The binder covered a surface made mostly of loops, with a few strand residues among them, on a peptide-methionine (R)-S-oxide reductase from Echinozoa. All structures and outcomes described here came from computational prediction, and no binding was measured in the laboratory.

Target sequence, which may be one domain of the protein: MSMGNSQQMPSSGSTEPENYEVKVDKEELKQKLTPLQYSCTQEKGTERAFAGEYTDLKDDGNFYCVVCDNILFKSGDKFDSGSGWPSFSDMAGQGTVKSKEDYSHGMLRTEVVCAKCGAHLGHVFNDGPKTTGLRYCINSACLNFKGEAKPGL

Starting design, an 86-residue minibinder: SERERARRFFEAALEEIREAYEEGESEDELTQRALVLLEYILPFVRGRPLYREVVESANDAFDPEDDERAEEFLELLEELIEEVGR

A model of the two together, with the target as the first chain:
């Protein structure tokens, strides 16, 4: 079994200079974001397992970047992974997230970032549902959920 | 077997964490090493109650003033890795 080789995961722009459509001002973000949101998006922090706002969320809707409001994931791709973090089988649309190699902490992983502002979101693994084979393991603190209104109720 | 090869790989990774702990790596780095390892263990132990216990305790495991807590966590992680081979 090959462990730690994540370069076969979906990837876009992982070797290019960091040149995102949305430019962020970190001092403004510290005022806008909670400490946890800032740590996760800007300092590559990881929220505690099973503690995130969206880990067990089952409502229909979309998940947006907490920094720049770019759409990232849809509830229809969310699944129960048992990991302790919100998990998605696919991105909301082609190119909404980007992948980068991450050699930190003793193992190779594939980091996932917001394609528009570069905010850290989490990592992607190849142990997901058979639909895509992918598990996007994402910090709730990096997301803002917007539910869908039920028609006629 | 695939599970047995994975178990041996994870045992080696755990030993690296133990060495890092003995060498005095920071609480934050030790926690991150453990969480990364747990991300790779997950597919072999998905749904087992021990996995949740270990992953929930990881952030509190490496208190520099409480070696007993760290040793308890590392023993739980070792036990979880043994389940990979079952």
């Amino acid at each position: 079994m090959s462990m730690g080789n994540s370069q076969q995961m979906p990837s876009s722009g992982s070797t290019e200079p960091e040149n995102y459509e949305v430019k962020v001002d970190k001092e403004e973000l510290k005022q806008k974001l909670t400490p946890l949101q800032y740590s996760c998006t800007q300092e590559k922090g990881t929220e505690r397992a099973f503690a995130g706002e969206y880990t067990d969320l089952k409502d229909d809707g979309n998940f947006y970047c907490v920094v720049c409001d770019n759409i990232l994931f849809k509830s229809g791709d969310k699944f129960d992974s048992g990991s302790g973090w919100p998990s998605f089988s696919d991105m909301a649309g082609q190119g909404t997230v980007k992948s980068k190699e991450d050699y930190s902490h003793g193992m190779l992983r594939t980091e996932v970032v917001c394609a528009k502002c570069g905010a850290h979101l989490g990592h992607v693994f190849n142990d997901g549902p058979k639909t895509t084979g992918l598990r996007y393991c994402i910090n709730s603190a990096c997301l803002n959920f917007k539910g869908e209104a039920k028609p006629g109720l | 077997s695939e599970r047995e090869r994975a178990r041996r790989f994870f045992e080696a990774a755990l030993e690296e964490i133990r060495e890092a702990y003995e060498e005095g790596e920071s609480e934050d780095e030790l926690t991150q090493r453990a969480l990364v390892l747990l991300e790779y263990i997950l597919p072999f132990v998905r749904g087992r109650p021990l996995y949740r216990e270990v992953v929930e305790s990881a952030n509190d495991a490496f208190d520099p003033e409480d070696d007993e807590r760290a040793e308890e966590f590392l023993e739980l992680l070792e036990e979880l890795i043994e389940e990979v081979g079952r």

In the starting model, binder helix 2 ran across target H105, M107, R109 and F125 and continued toward S83 and D127. Helix 3 lay against target R48, A49, F50 and W85, while helix 1 met M3 and M107. Each step made one edit to the working design, the best-ranked sequence up to that point, and was judged against it.

Step 1, E39D, shortened a helix 2 glutamate that formed a salt bridge with target R109 and rested against F125. The ranking was essentially unchanged, and E39 stayed. Aspartate made both of the same contacts, which suggests that the site could accommodate an acidic side chain of either length.

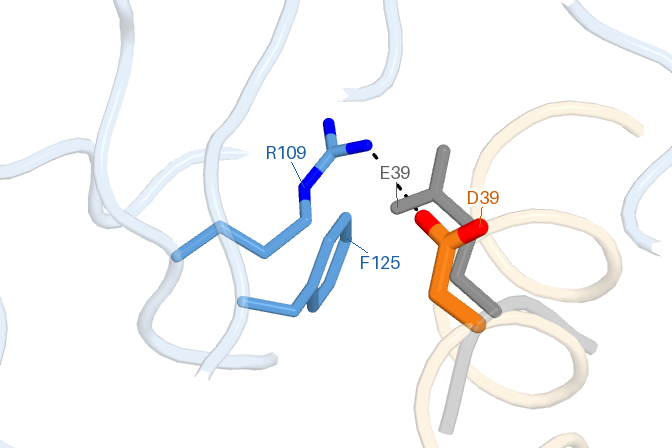
Binder edit E39D beside target R109 and F125, with the old side chain in gray, the new one in orange and target residues in blue. Only one of the repeated predictions is pictured each time, with dashes for its possible hydrogen bonds; the discussion ignores those that don't recur across predictions.

In step 2, L37Q replaced a helix 2 leucine that only grazed target M107. The variant ranked lower and was dropped. Glutamine made marginal contact with target H105 and M107. Elsewhere some contacts formed, but binder R46 lost its hydrogen bond to the target D127 backbone, and binder D60 lost its salt bridge with target R48. The leucine may have mattered mainly for the binder's own packing.

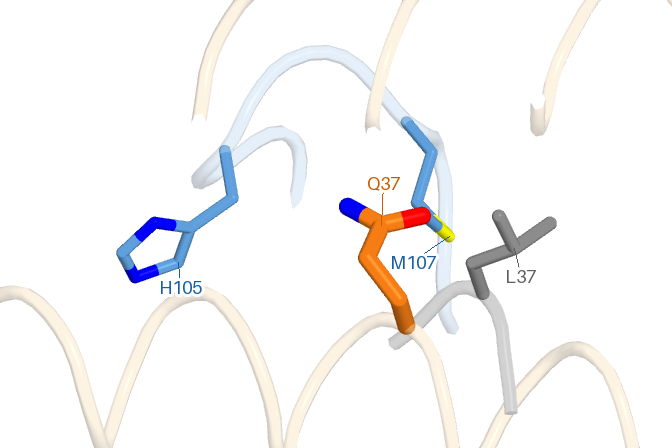
L37Q on the binder, with target H105 and M107.

Step 3 introduced V36N in helix 2, where valine sat against target H105, M107 and R109. This gave a predicted loss, so valine was retained. Asparagine hydrogen-bonded to R109 and stayed against it, but no longer packed with H105 or M107. The new polar bond apparently did not repay the loss of nonpolar contact.

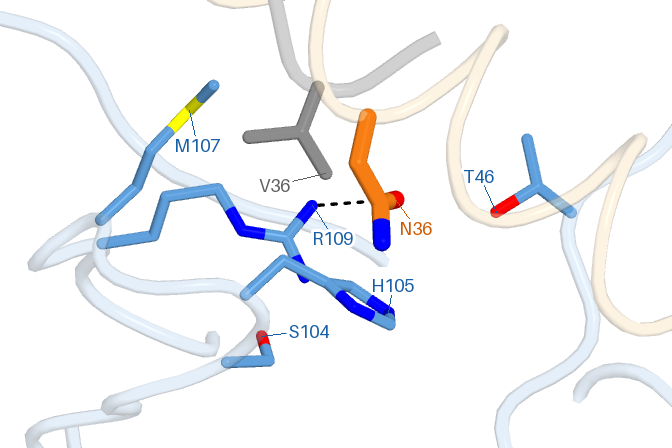
V36N among target T46, S104, H105, M107 and R109.

Step 4, E56W, put tryptophan in place of a helix 3 glutamate that lay against target F50. It ranked far worse and was discarded. Tryptophan also contacted F50 but found no further partner, and binder V55 lost touch with target A49. A bulky ring may have disturbed the seating of helix 3, although these modest contact changes hardly explain so large a drop.

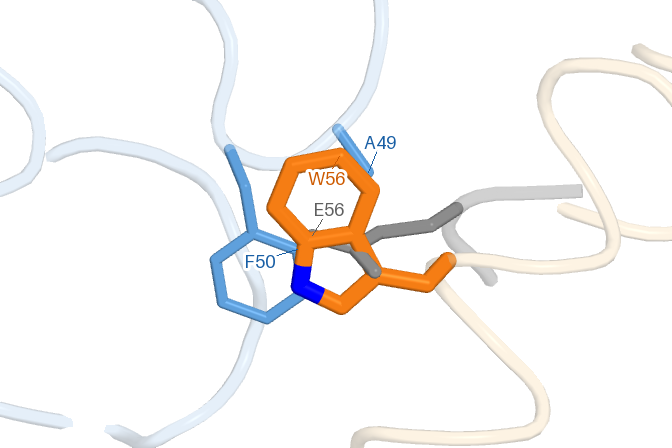
E56W next to target A49 and F50.

In step 5, Q32M changed a helix 2 glutamine that leaned on target H105. The result ranked higher and became the working design. Methionine met the same histidine, so no new partner accounted for the gain. A flexible, nonpolar side chain plausibly fitted against the imidazole ring better than an amide, which is more costly to remove from water.

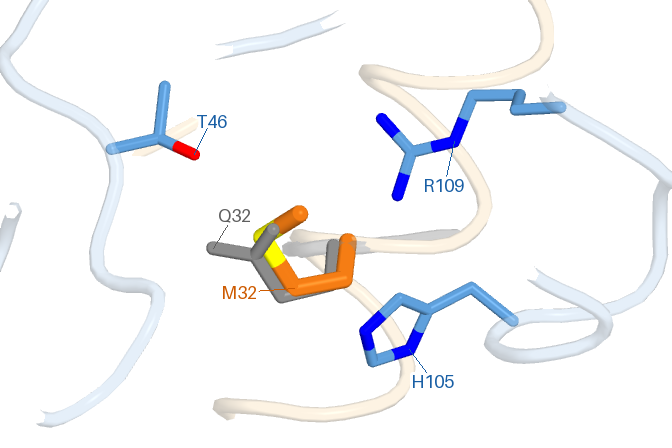
Q32M with target T46, H105 and R109.

Step 6, E29A, truncated the helix 2 glutamate that hydrogen-bonded to target H105. The design ranked worse, and the edit was not kept. Alanine had no lasting contact with the target, and binder R33 also came away from H105. The glutamate therefore seemed to help hold the histidine against this end of the helix.

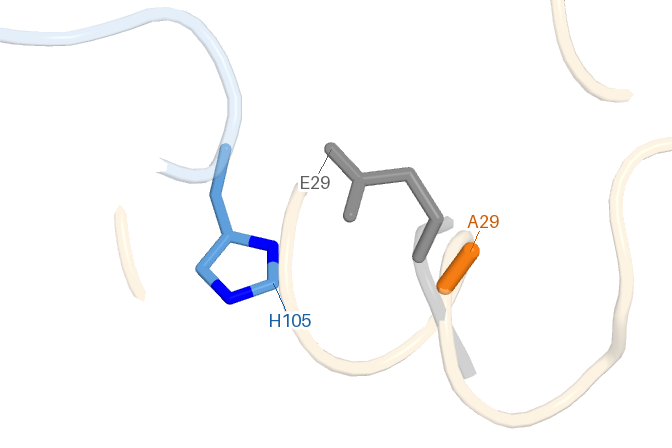
E29A near target H105.

Step 7 made L42G, removing a helix 2 side chain that rested on target S83. A large predicted loss followed, and leucine stayed. Glycine made no persistent target contact. Binder R46 settled against target G82 and S83 but lost its bond to the D127 backbone, while binder Y40 and V55 parted from target F125 and A49, respectively. Both the missing bulk and glycine's tendency to destabilize helices may have contributed.

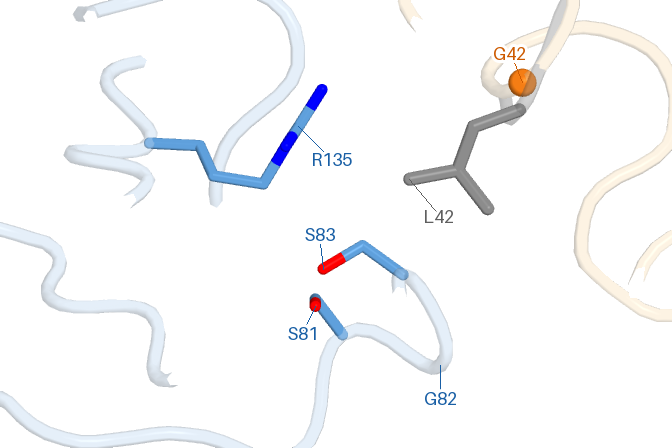
L42G beside target S81, G82, S83 and R135.

In step 8, I41R altered a helix 2 isoleucine that had no stable contact with the target. The variant ranked far lower and was set aside. Arginine did not engage the target either, yet the interface rearranged. Despite some new contacts, binder Y40 lost its hold on target F125 and the L108 backbone, and binder R46 lost its bond to the target D127 backbone. The isoleucine probably supported the binder's core, where a charge would be disruptive.

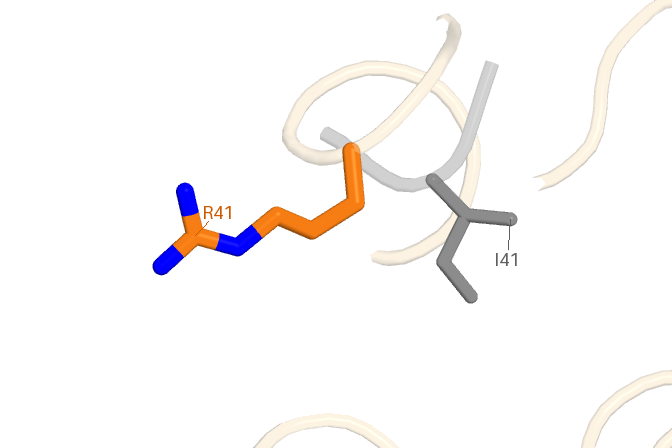
I41R on the binder, with no target residue near enough to be drawn.

Step 9, N59H, exchanged a helix 3 asparagine that lay alongside target R48. This brought a predicted gain, and H59 joined M32 in the working design. Histidine kept the R48 contact and added a hydrogen bond to the backbone of target A49. That bond may have helped, as may the broader face that a ring offers to an arginine.

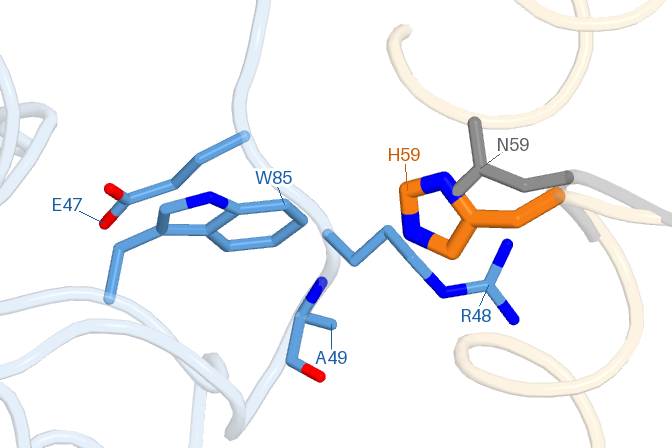
N59H with target E47, R48, A49 and W85.

Step 10 applied Y40V to a helix 2 tyrosine that contacted target M107, R109 and F125 and hydrogen-bonded to the L108 backbone. It ranked about level with the working design, which kept tyrosine. Valine reached only M107, and binder H59 lost its bond to target A49. However, binder L35 now met target T46 and W85, and binder L42 met target R135, which may have offset the losses.

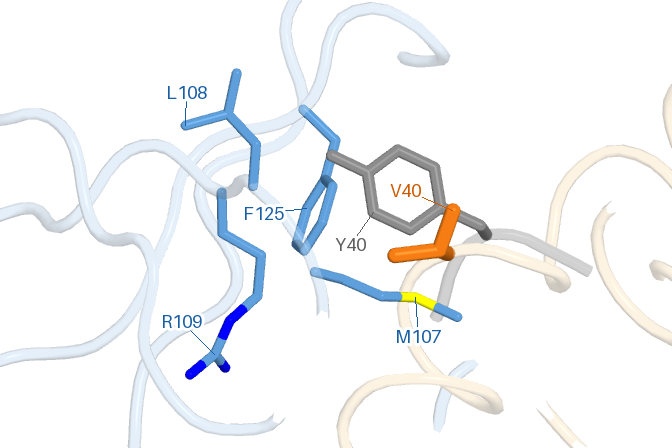
Y40V among target M107, L108, R109 and F125.

In step 11, E39D was tried in the design carrying Q32M/N59H, where the glutamate touched target F125 and bonded through its own backbone to target R135. The ranking hardly moved, and the edit was not adopted. Aspartate preserved those contacts and added a salt bridge with target R109, an ion pair that seemingly offered little net benefit.

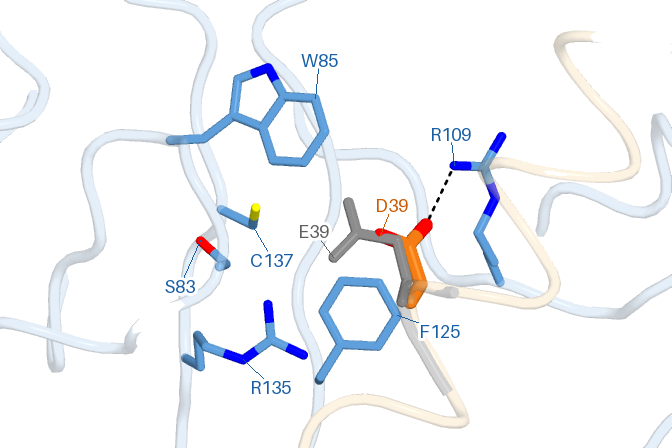
E39D with nearby target residues, including R109, F125 and R135.

Step 12, R33K, swapped one basic residue for another at a helix 2 position that abutted target H105. Neither a gain nor a loss was predicted, so arginine remained. Lysine lay against the same histidine, suggesting that this contact did not depend on the guanidinium group.

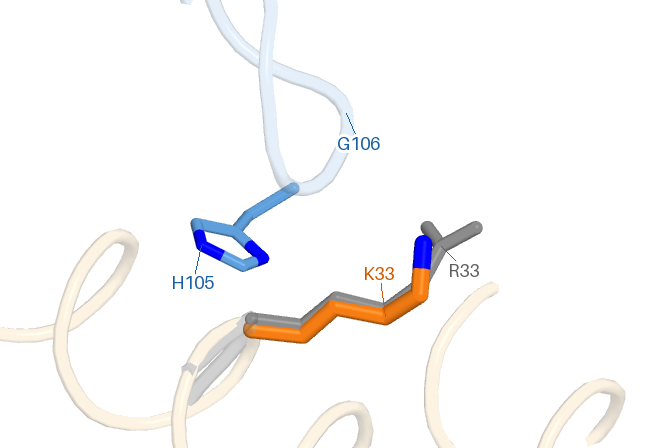
R33K beside target H105 and G106.

Step 13 made E29Q, a neutral replacement of similar size for the binder glutamate that hydrogen-bonded to target H105. The variant ranked lower and was rejected. Glutamine still formed a hydrogen bond to H105, so the contacts alone did not explain the result. Because alanine also ranked lower here, the negative charge probably mattered, perhaps by making a better acceptor for the histidine.

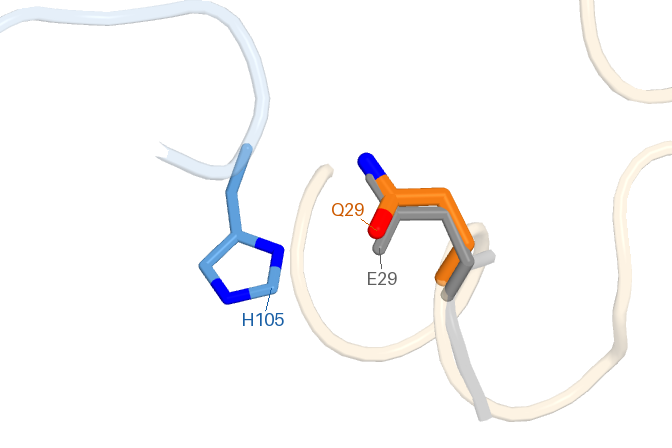
E29Q next to target H105.

In step 14, H59Y enlarged the helix 3 ring that lay against target R48 and bonded to the A49 backbone. The two designs ranked about equally, and histidine was kept. Tyrosine reproduced both interactions and also packed against A49, but binder Y51 withdrew from target S83, and binder V55 from target A49 and W85. Either ring appeared to serve, with the larger one perhaps gaining local contact at its neighbors' expense.

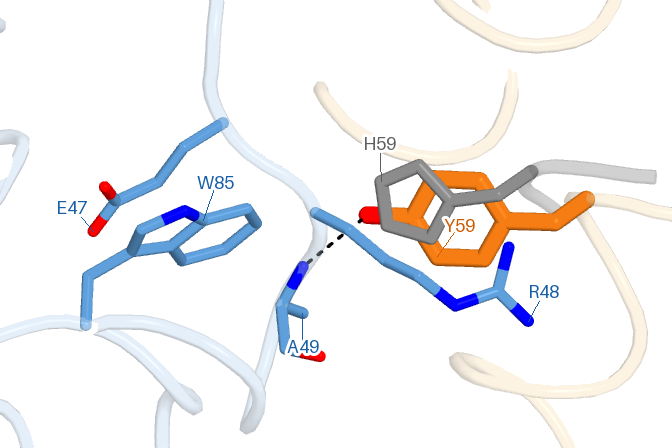
H59Y among target E47, R48, A49 and W85.

Step 15, V36A, trimmed the helix 2 valine that touched target H105, M107 and R109. It ranked better and was carried forward into the working design. Alanine retained M107 and R109, while binder L35 gained contact with target T46 and W85, and binder L42 with target R135. Binder L37 left target M107, and binder H59 lost its bond to target A49. A smaller side chain that was still nonpolar, unlike asparagine, may have let the helix settle more closely, and alanine also favors helix formation.

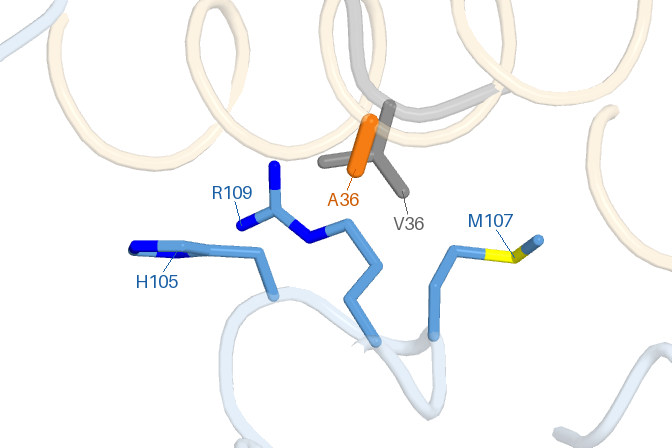
V36A with target H105, M107 and R109.

Step 16 introduced V55A in helix 3, where valine nestled against target A49, F50 and W85. There was no appreciable change in rank, and valine stayed. Alanine only brushed A49 and F50, but binder Y51 picked up contact with target F50, and binder L37 returned to target M107. These adjustments may have compensated for the smaller side chain.

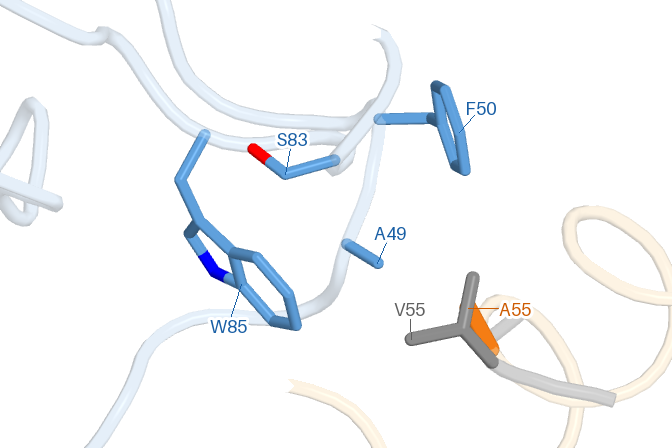
V55A near target A49, F50, S83 and W85.

In step 17, E39D was made in the Q32M/V36A/N59H background, with the glutamate again resting on target F125 and its backbone bonded to target R135. The variant ranked much the same, leaving the working design unchanged. Aspartate once more kept these contacts and added the salt bridge to target R109. The cost of stripping water from the charges may have cancelled their attraction.

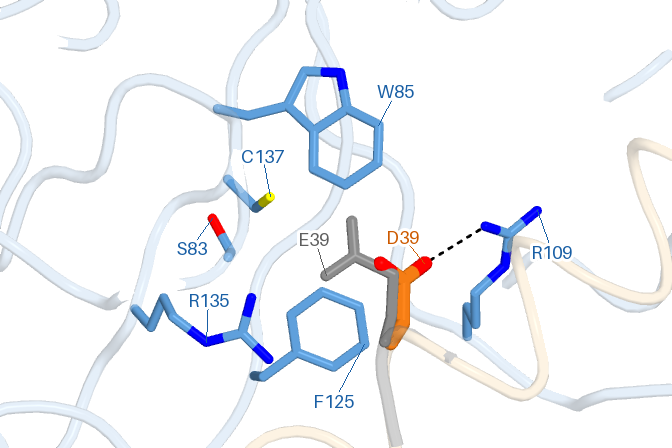
E39D amid target S83, W85, R109, F125, R135 and C137.

Step 18, A36D, placed a carboxylate where the binder's alanine met target M107 and R109. The predicted loss was large, and alanine was retained. Aspartate formed a salt bridge with R109 but gave up M107, and binder M32 lost a contact it had by then acquired with target T46. As with asparagine, a polar group seemed poorly suited to this close-packed spot, even with a complementary partner at hand.

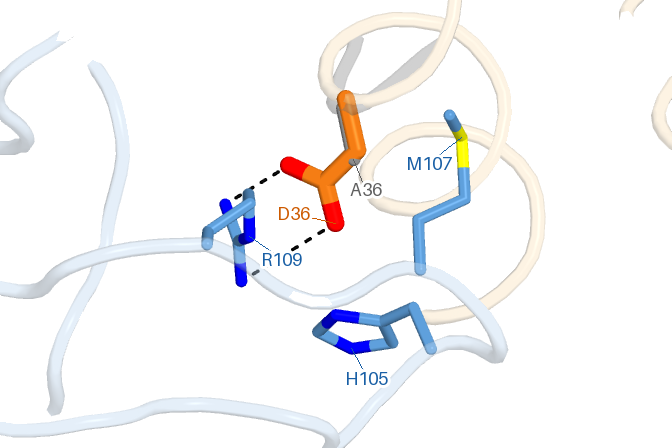
A36D beside target H105, M107 and R109.

The best design overall carried Q32M/V36A/N59H. It ranked far higher than the starting design, and its interface was predicted with confidence.

Final sequence: SERERARRFFEAALEEIREAYEEGESEDELTMRALALLEYILPFVRGRPLYREVVESAHDAFDPEDDERAEEFLELLEELIEEVGR

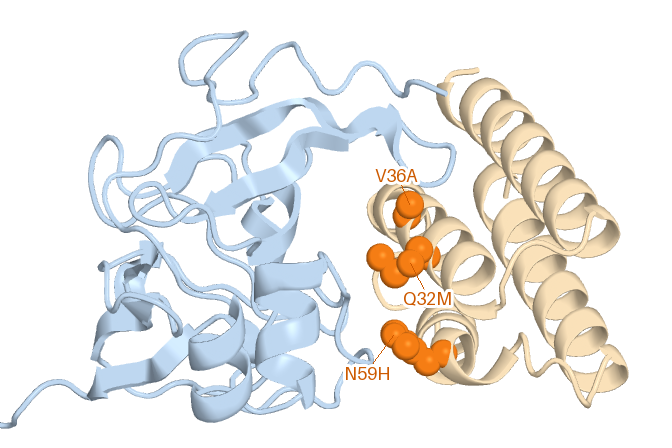
The final complex, with the target in pale blue, the binder in pale orange and the side chains that differ from the start as orange spheres.

Taken together, the predictions favored a binder whose helix 2 fitted closely against target H105, M107 and R109. Around H105, they preferred glutamate at binder position 29 to alanine or glutamine, and methionine at 32 to glutamine, while arginine and lysine served equally at 33. Binder position 36, facing target M107 and R109, did best with a small nonpolar side chain. Leucine at 42 covered target S83 and R135, and hydrophobic residues were favored at binder positions 37 and 41 despite little direct contact. On helix 3, a histidine or tyrosine ring at 59 suited target R48. Other binder positions were more forgiving, accepting either acid at 39, valine at 40 or alanine at 55.

The predictions disfavored polar or charged replacements at binder positions 36, 37 and 41, loss of the charge at 29, glycine at 42 and tryptophan at 56. Adding a hydrogen bond or salt bridge to target R109 never raised the ranking, so a snug nonpolar fit beside that arginine appeared more useful than pairing with its charge.